Interviewer: The target is an ACT domain-containing protein from the TACK group of archaea. Which surface does the binder cover?

Designer: Mainly the edge of one target strand, which the binder extends with a strand of its own, plus a neighbouring helix and the tail end of the chain. The structures are computed, and every verdict on binding comes from a predicted interface score, not a measurement.

Interviewer: These are the sequences at the outset.
Target: MLREGLANASAVARSLRPRVESLVGAPVGEEAVLAALKRMRGSGEGGTGQQIARVLAASRLDLKTGLGKMVIRRSQQAADAVGELAARHRRIFLQVLQGISSYTIVYESRIRDEVARAVPPGSAIDESSGLAALTVVSPPEISNTPGVVSAILQRLASRGVNVEEVVSCHTDTIVIVRSEEGGRAFDAVQELISECRSLTGA
Starting binder: RRRFVRFRFDGDDRDVSLDALSPEVLDALEIDFDDPDDDYEISATAEPDPNGGPGVYNLLIEVVEPDSTHLYATAVTEAELRRLQQ

Modelled complex:
């Protein structure tokens, strides 16, 4: 099968339609998707959608359940506590999101009591459990490909998955969701990756 | 000491040594294979990718622990799957 415009554009449009509908936020017909694909190929600017598809097609997917989250007020004491937790727990899932006014710590639920004891007293703003982390591991080209993270998040939104946190770290896109949504989130993104493989011949 | 994964491909179940998995996959699974007290169940399946070309499969690895589950998915070729069965 030749990729340079000799491929069956209608089949390509069908596989892309759910993603285009997600980006637009409304239903679109296969003909509209096909027209957009043809315009992208004819303009020479069609590489943005193709570049996104190439990155996603080569991506791997990981889901980890059994996670909790704690939001604490930012302070020097909080920064020190987070640093010590990270140093002590090098072999478990531990993510730290530093905002302007707070830290968000995502951790394996089994260390929750240790986290609670380590943070400054009275610093906790919010806490939750029953979380999962969906990680998309992409090739290095993601750093030069605008829209990959957006495509992942739009697919999740189109399937009704509520995203609690997003972390983009080098080639990893880490999305925190409720555990009961983990399977739907995993399936949605795996379907997106598979659709992108169809577009690129991977 | 060797660890094995129940592997399903083409309707057949087989035990495949975890040593046959790439170091990258093993690291992603976050299992300490040398800890005798680890309580986990591991399995793998390979199914054709419905949108992939011929010979492209999705390898799904599941690790179940008492209070968490880890799923890892990656594309593999039929040649890679056959090497895992040896």
């Amino acid at each position: 099968m030749l990729r340079e415009g000799l491929a069956n554009a209608s089949a390509v449009a069908r596989s892309l339609r759910p993603r285009v509908e997600s980006l637009v936020g409304a239903p679109v017909g296969e003909e509209a998707v096909l027209a957009a694909l043809k315009r992208m190929r004819g303009s020479g600017e069609g590489g943005t959608g193709q570049q996104i598809a190439r990155v996603l097609a080569a991506s791997r997917l990981d889901l980890k359940t059994g996670l909790g989250k704690m939001v604490i007020r930012r302070s020097q004491q909080a920064a020190d506590a987070v640093g010590e937790l990270a140093a002590r727990h090098r072999r478990i899932f531990l993510q730290v999101l530093q905002g302007i006014s707070s830290y968000t710590i995502v951790y394996e639920s089994r260390i929750r009591d240790e986290v609670a004891r380590a943070v400054p007293p009275g610093s906790a703003i919010d806490e939750s459990s029953g979380l999962a982390a969906l990680t998309v591991v992409s090739p290095p080209e993601i750093s030069n490909t605008p829209g990959v993270v957006s495509a992942i998040l739009q697919r999740l939104a189109s399937r009704g998955v509520n995203v609690e946190e997003v972390v983009s770290c080098h080639t990893d896109t880490i999305v925190i969701v409720r555990s009961e949504e983990g399977g739907r989130a995993f399936d949605a993104v795996q379907e997106l990756i598979s659709e992108c493989r169809s577009l690129t011949g991977a | 000491r060797r660890r094995f994964v129940r592997f399903r491909f083409d309707g057949d179940d087989r035990d495949v040594s975890l040593d046959a998995l790439s170091p990258e996959v093993l690291d992603a699974l976050e299992i300490d294979f040398d800890d005798p007290d680890d309580d986990y169940e591991i399995s793998a399946t390979a199914e054709p990718d419905p949108n992939g070309g011929p010979g492209v499969y999705n390898l799904l690895i599941e690790v179940v622990e008492p209070d968490s589950t880890h799923l890892y998915a990656t594309a593999v070729t039929e040649a890679e799957l056959r090497r895992l069965q040896q």
What holds them together in the model?

Designer: The binder's Thr69, Leu71 and Ala73 pair backbone to backbone with the target's Thr65, Leu63 and Leu61. Leu60, Leu71 and Ala73 also pack on the target's Phe186. Around them, the binder's Asp49 forms a salt bridge with the target's Arg197, Glu24 forms one with Arg60, and Asn51 bonds to Ser194 and Ser198. This is the first current lead.

Interviewer: The first variant has Gly52 to Asp and Tyr72 to Ser. What is at stake?

Designer: Gly52, in a binder loop, only grazes the target's Ala202. Tyr72, on the pairing strand, hydrogen-bonds to the target's Arg60. Together the mutations are predicted to be harmful, so the current lead stays. Asp52 now packs on Arg197, while Ser72 bonds to the target's Asp62 instead of Arg60. Serine is probably too short to replace tyrosine here, though the pair can't be separated.

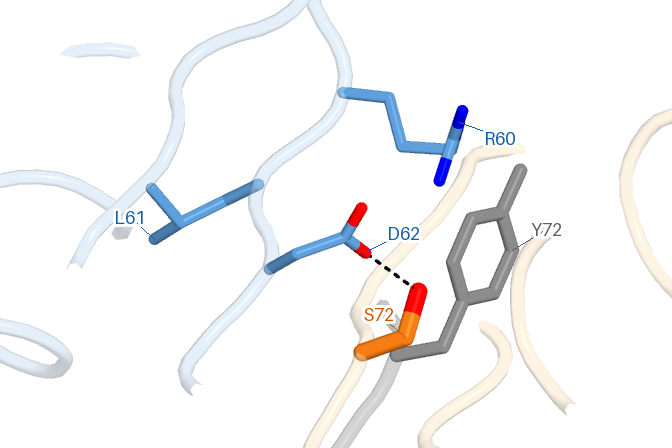
Tyr72 to Ser on the binder, with the old side chain in gray, the new one in orange and the target's Arg60, Leu61 and Asp62 in blue. The close-ups each come from a single predicted structure, whose polar contacts are dashed; the discussion ignores those that don't recur across predictions.

Interviewer: Next, Asp32 to Glu with Leu71 to Ala?

Designer: Asp32 sits in a loop, barely reaching the target's Arg91. Leu71 packs on the target's Leu63 and Phe186. This variant, too, is predicted to be harmful, and the lead is unchanged. Ala71 keeps the backbone pairing and touches Phe186 but loses its packing on Leu63; Glu32 has no steady contact. The smaller side chain likely leaves less greasy surface buried.

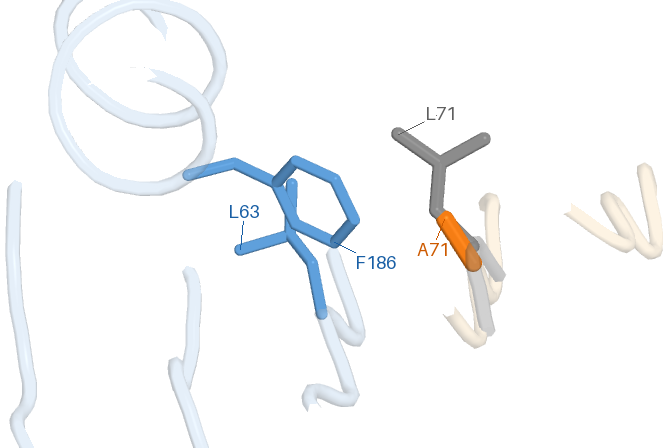
Leu71 to Ala on the binder, beside the target's Leu63 and Phe186.

Interviewer: What about Glu65 to Leu and Tyr72 to Glu?

Designer: Glu65 lies on the neighbouring binder strand, just brushing the target's Lys64, and Tyr72 again holds Arg60. The prediction is severely harmful, and the lead stands. The model no longer places the binder reliably, so new contacts can't be read. One possible factor is that Glu72 would put a negative charge near the target's Asp62.

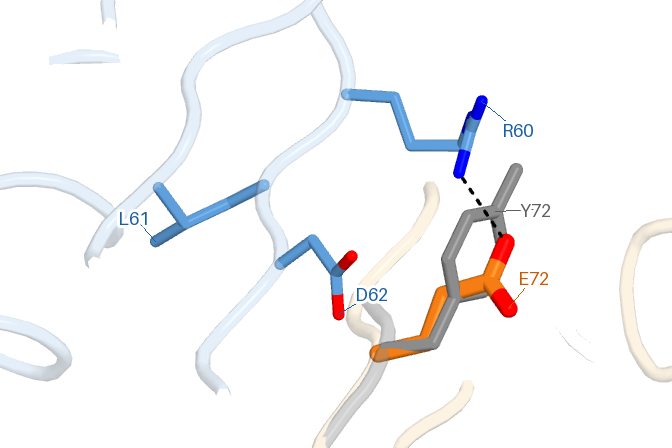
Tyr72 to Glu on the binder, near the target's Arg60, Leu61 and Asp62.

Interviewer: Tyr72 to Phe is gentler. It comes with Ala75 to Gln?

Designer: Yes. Phe72 keeps the ring but not the hydroxyl, and Ala75 hardly meets the target's Arg197. Even so, the variant is predicted to be harmful and is not carried forward. Phe72 packs on Asp62 without the bond to Arg60, and Gln75 packs on Arg197. Losing the polar group probably matters, but Asn58 also loses its bond to the target's Gln190.

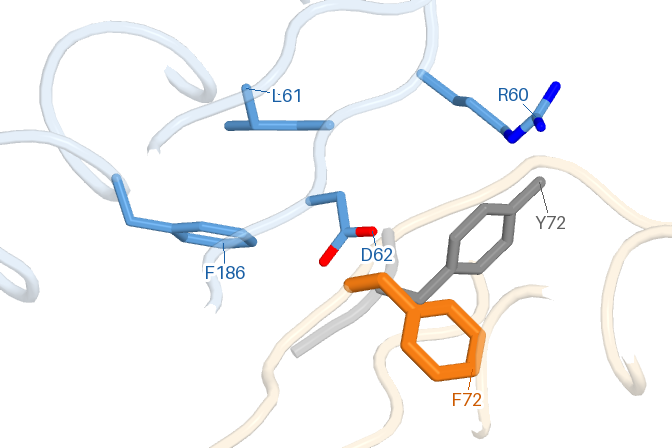
Tyr72 to Phe on the binder, with the target's Arg60, Leu61, Asp62 and Phe186.

Interviewer: Now Ser68 to Glu and His70 to Asn, both on the pairing strand?

Designer: Ser68 skims the target's Lys64, Thr65 and Gly66, while His70 bonds to Asp62 and packs on Asp62 and Lys64. Replacing both is predicted to be very harmful; the lead remains. No dependable pose survives to show new contacts. Asparagine lacks histidine's ring, which may cost packing, but the contacts don't settle which mutation does the damage.

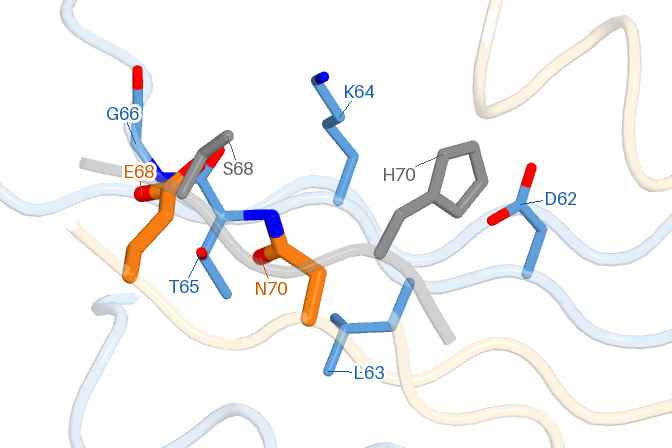
Ser68 to Glu and His70 to Asn, laid onto the earlier design's pose, with the target's Asp62, Leu63, Lys64, Thr65 and Gly66.

Interviewer: Glu24 to Asn and Asp49 to Gln would remove two acids?

Designer: And with them two salt bridges: Glu24's to the target's Arg60 and Asp49's to Arg197. Asp49 also bonds to Ser194. The variant is predicted to be strongly harmful, leaving the lead in place, and its binding pose is too uncertain to interpret. Neutral side chains can't offer the same charge attraction to arginine, which is the likely reason.

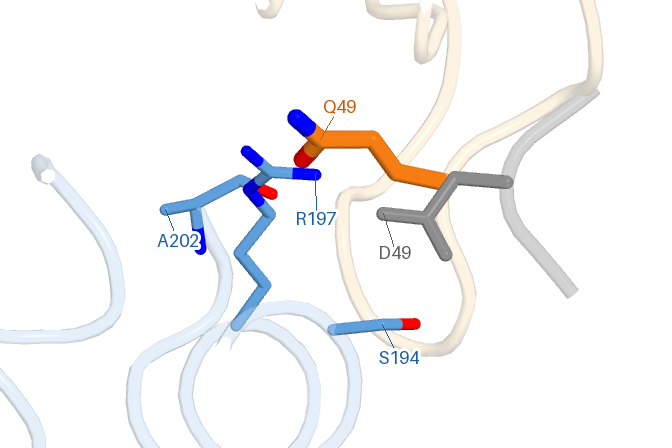
Asp49 to Gln, laid onto the earlier design's pose, near the target's Ser194, Arg197 and Ala202.

Interviewer: Does Glu24 to Ala, with Val56 to Thr, tell us more?

Designer: Somewhat, because Val56 has no steady target contact. The pair is predicted to be harmful, and the lead holds. Ala24 reaches nothing on the target, and Thr56 is as detached as valine was. Losing the charge pair with Arg60 is the plainest explanation, though Val56 to Thr could still act through the binder itself.

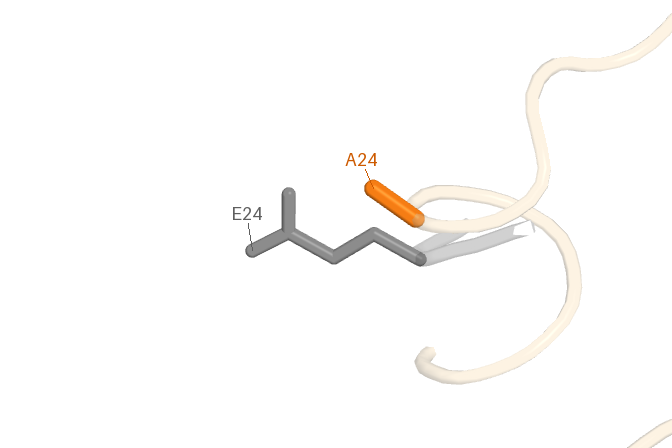
Glu24 to Ala on the binder, with the old binder laid onto the new pose and no target residue close enough to be drawn.

Interviewer: Asn51 to Leu and Leu71 to Thr?

Designer: Asn51 is a loop residue that bonds to the target's Ser194 and pairs through its backbone with Ser198. Leu71 is the strand residue against Leu63 and Phe186. The combination is predicted to be harmful, so neither is kept. Leu51 packs on Ser194 and Glu195 but loses both hydrogen bonds, and Thr71 no longer packs on Leu63. Leucine's side chain can't hydrogen-bond, a likely cost beside a serine. A new salt bridge from Glu65 to Lys64 doesn't rescue the variant.

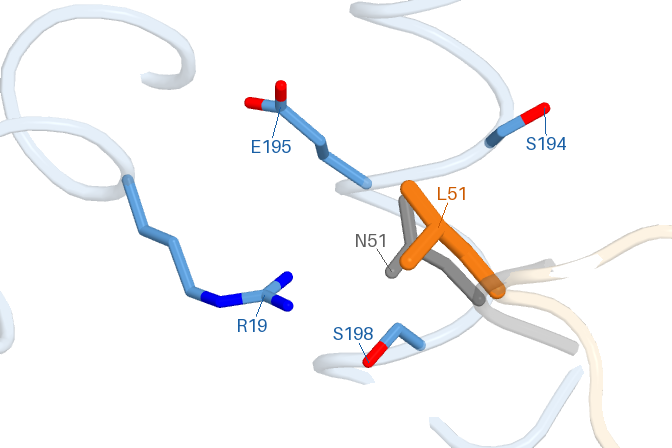
Asn51 to Leu on the binder, with the target's Arg19, Ser194, Glu195 and Ser198.

Interviewer: Then two loop glycines: Gly52 to Ala and Gly53 to Met?

Designer: Both merely graze the target's Ala202. The swap is predicted to be helpful, and this variant becomes the current lead. Ala52 packs on Arg197, while Met53 packs on Gly201 and Ala202 and pairs with Ala202 through its backbone. The added side chains probably fill space that glycine leaves empty, but their shares can't be split.

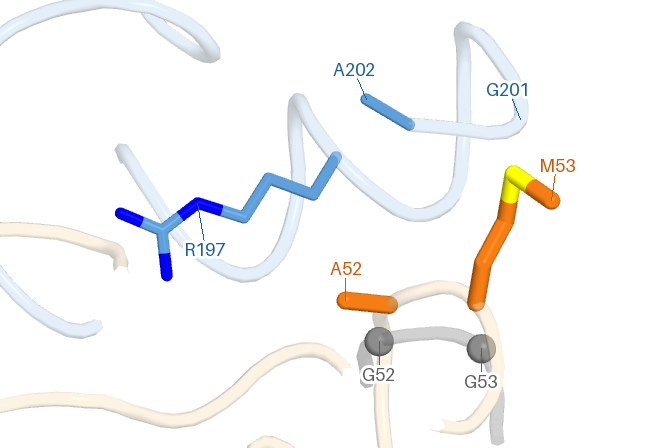
Gly52 to Ala and Gly53 to Met on the binder, near the target's Arg197, Gly201 and Ala202.

Interviewer: If alanine sits at 52, what about Ala52 to Leu, alongside Ala28 to His?

Designer: Ala52 packs on the target's Arg197, and Ala28, on the binder's helix, comes close to Asp62. The prediction is markedly harmful, and the lead keeps both alanines. The pose is too unsure to show new contacts. Both replacements are bulkier, so crowding is a reasonable guess.

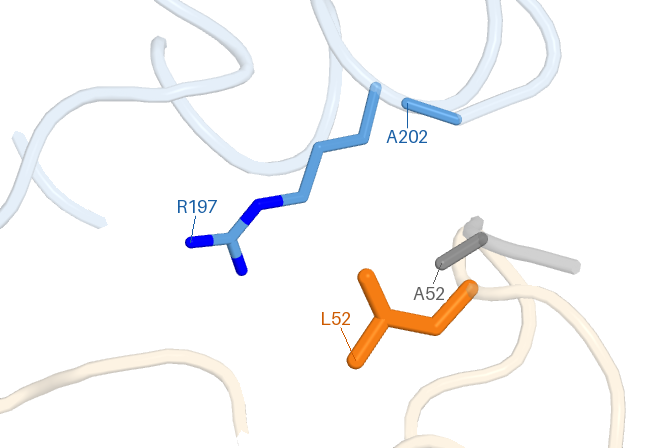
Ala52 to Leu on the binder, beside the target's Arg197 and Ala202.

Interviewer: Ser68 to Glu returns, now with Asp32 to Trp?

Designer: Ser68 still skims Lys64, Thr65 and Gly66, and Asp32 lies at the fringe near Arg91. Once more the outcome is predicted to be very harmful, with no trustworthy pose, and the lead doesn't move. Glu68 might have been expected to attract Lys64, so the contacts don't explain the result.

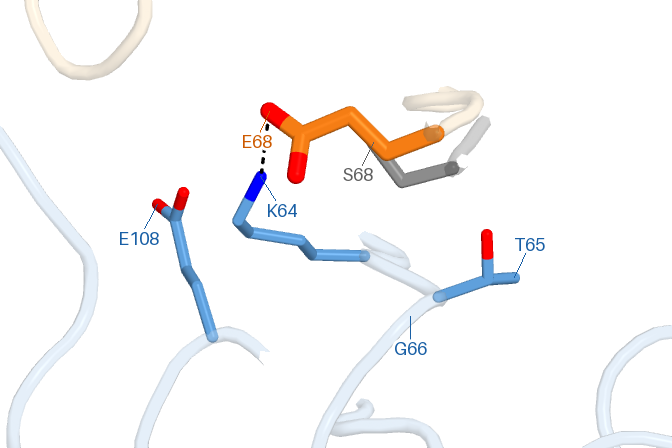
Ser68 to Glu on the binder, with the target's Lys64, Thr65, Gly66 and Glu108.

Interviewer: Glu30 to Gly and Glu65 to Phe?

Designer: Glu30 sits in a loop near the target's Glu108, like charge facing like, and Glu65 just reaches Lys64. This variant is predicted to be harmless, about level with the lead, which is retained. Neither Gly30 nor Phe65 makes steady contact. His70 loses its contacts with Asp62 and Tyr72 its bond to Arg60; relief of the charge clash may offset that.

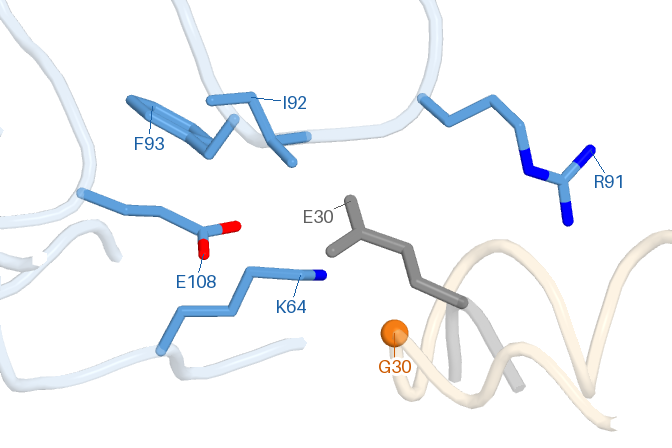
Glu30 to Gly on the binder, with the target's Lys64, Arg91, Ile92, Phe93 and Glu108.

Interviewer: And Ala28 to Lys with Ser68 to Ala?

Designer: Ala28 lies near the target's Asp62, Ser68 near Lys64 and Thr65. The pair is predicted to be badly harmful and is dropped. Lys28 finds no steady partner, Ala68 only skims the same residues, and His70 again loses Asp62. That loss also appeared in the harmless variant, so it can't be the whole reason.

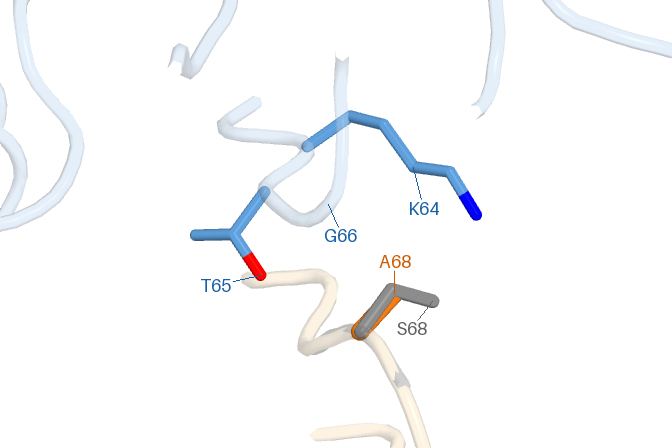
Ser68 to Ala on the binder, with the target's Lys64, Thr65 and Gly66.

Interviewer: Arg14 to Glu and Asp38 to Leu seem remote from all this?

Designer: They are: neither old residue has steady target contact. Yet the variant is predicted to be helpful and becomes the current lead. Glu14 and Leu38 don't touch the target either. Elsewhere, Glu65 gains a salt bridge with Lys64, and Ser68's side chain bonds to Thr65's backbone. How the distant mutations lead to this isn't clear from the contacts.

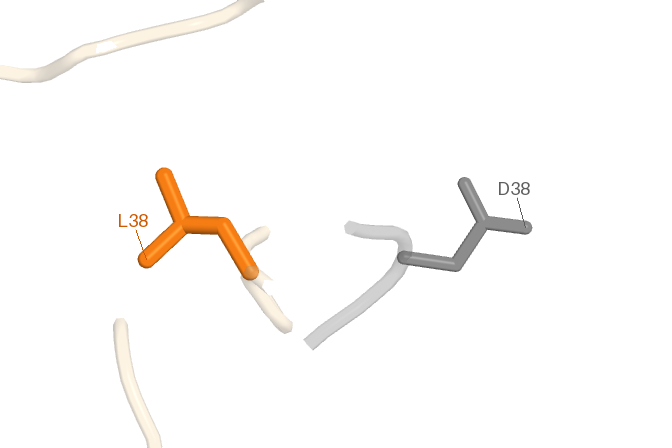
Asp38 to Leu on the binder, with the old binder laid onto the new pose and no target residue close enough to be drawn.

Interviewer: Glu30 to Gly comes back, this time with Ile31 to Tyr?

Designer: Glu30 now skims the target's Arg91, Ile92 and Phe93, and Ile31 skims Arg91. Together the mutations are predicted to be helpful, and they are carried forward. Tyr31 bonds to the target's Lys64, and its backbone bonds to Arg91; Gly30 adds little. Tyrosine's hydroxyl offers polarity that isoleucine lacks. Since Glu30 to Gly was neutral in its earlier pairing, Tyr31 is the likelier source, though not a proven one.

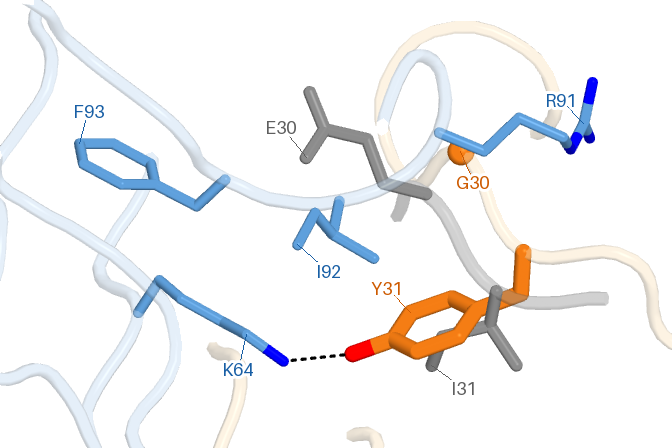
Glu30 to Gly and Ile31 to Tyr on the binder, with the target's Lys64, Arg91, Ile92 and Phe93.

Interviewer: So where does the design end up?

Designer: This last variant is the overall best, predicted to be far better than the start. It carries Arg14 to Glu, Glu30 to Gly, Ile31 to Tyr, Asp38 to Leu, Gly52 to Ala and Gly53 to Met.
Final binder: RRRFVRFRFDGDDEDVSLDALSPEVLDALGYDFDDPDLDYEISATAEPDPNAMPGVYNLLIEVVEPDSTHLYATAVTEAELRRLQQ

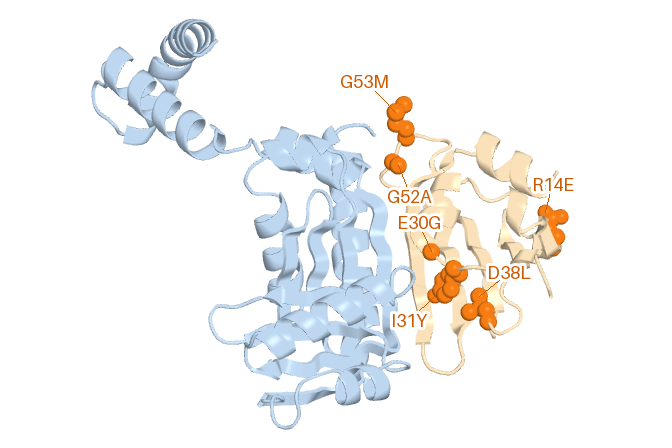
The whole final complex, with the target in pale blue, the binder in pale orange and the side chains that differ from the start as orange spheres.

Interviewer: What does this target want from a binder?

Designer: The predictions favor a strand that pairs with the target's Leu61 to Thr65, with leucine at 71 against Leu63 and Phe186; alanine and threonine both came out worse there, each in company. They favor tyrosine at 72, where serine, glutamate and phenylalanine all sat in harmful variants, and histidine at 70 facing Asp62. Position 68 seems to want its small, polar serine: glutamate twice and alanine once accompanied large losses.

Interviewer: And the loops?

Designer: An acid at 49 suits Arg197, and asparagine at 51 suits the serines beside it. Position 52 favors small alanine over aspartate or leucine, next to methionine at 53, and tyrosine at 31 reaches Lys64. Glutamate at 65 can pair with Lys64, though phenylalanine was tolerated in one variant. Glu24 is less certain: removing it looked harmful early on, yet its contact with Arg60 is absent from the final interface. What to avoid is bulk at 52, lost polar partners around Arg60 and Ser194, and trimmed packing near Leu63. Most mutations came in pairs, so these are leanings to test one at a time.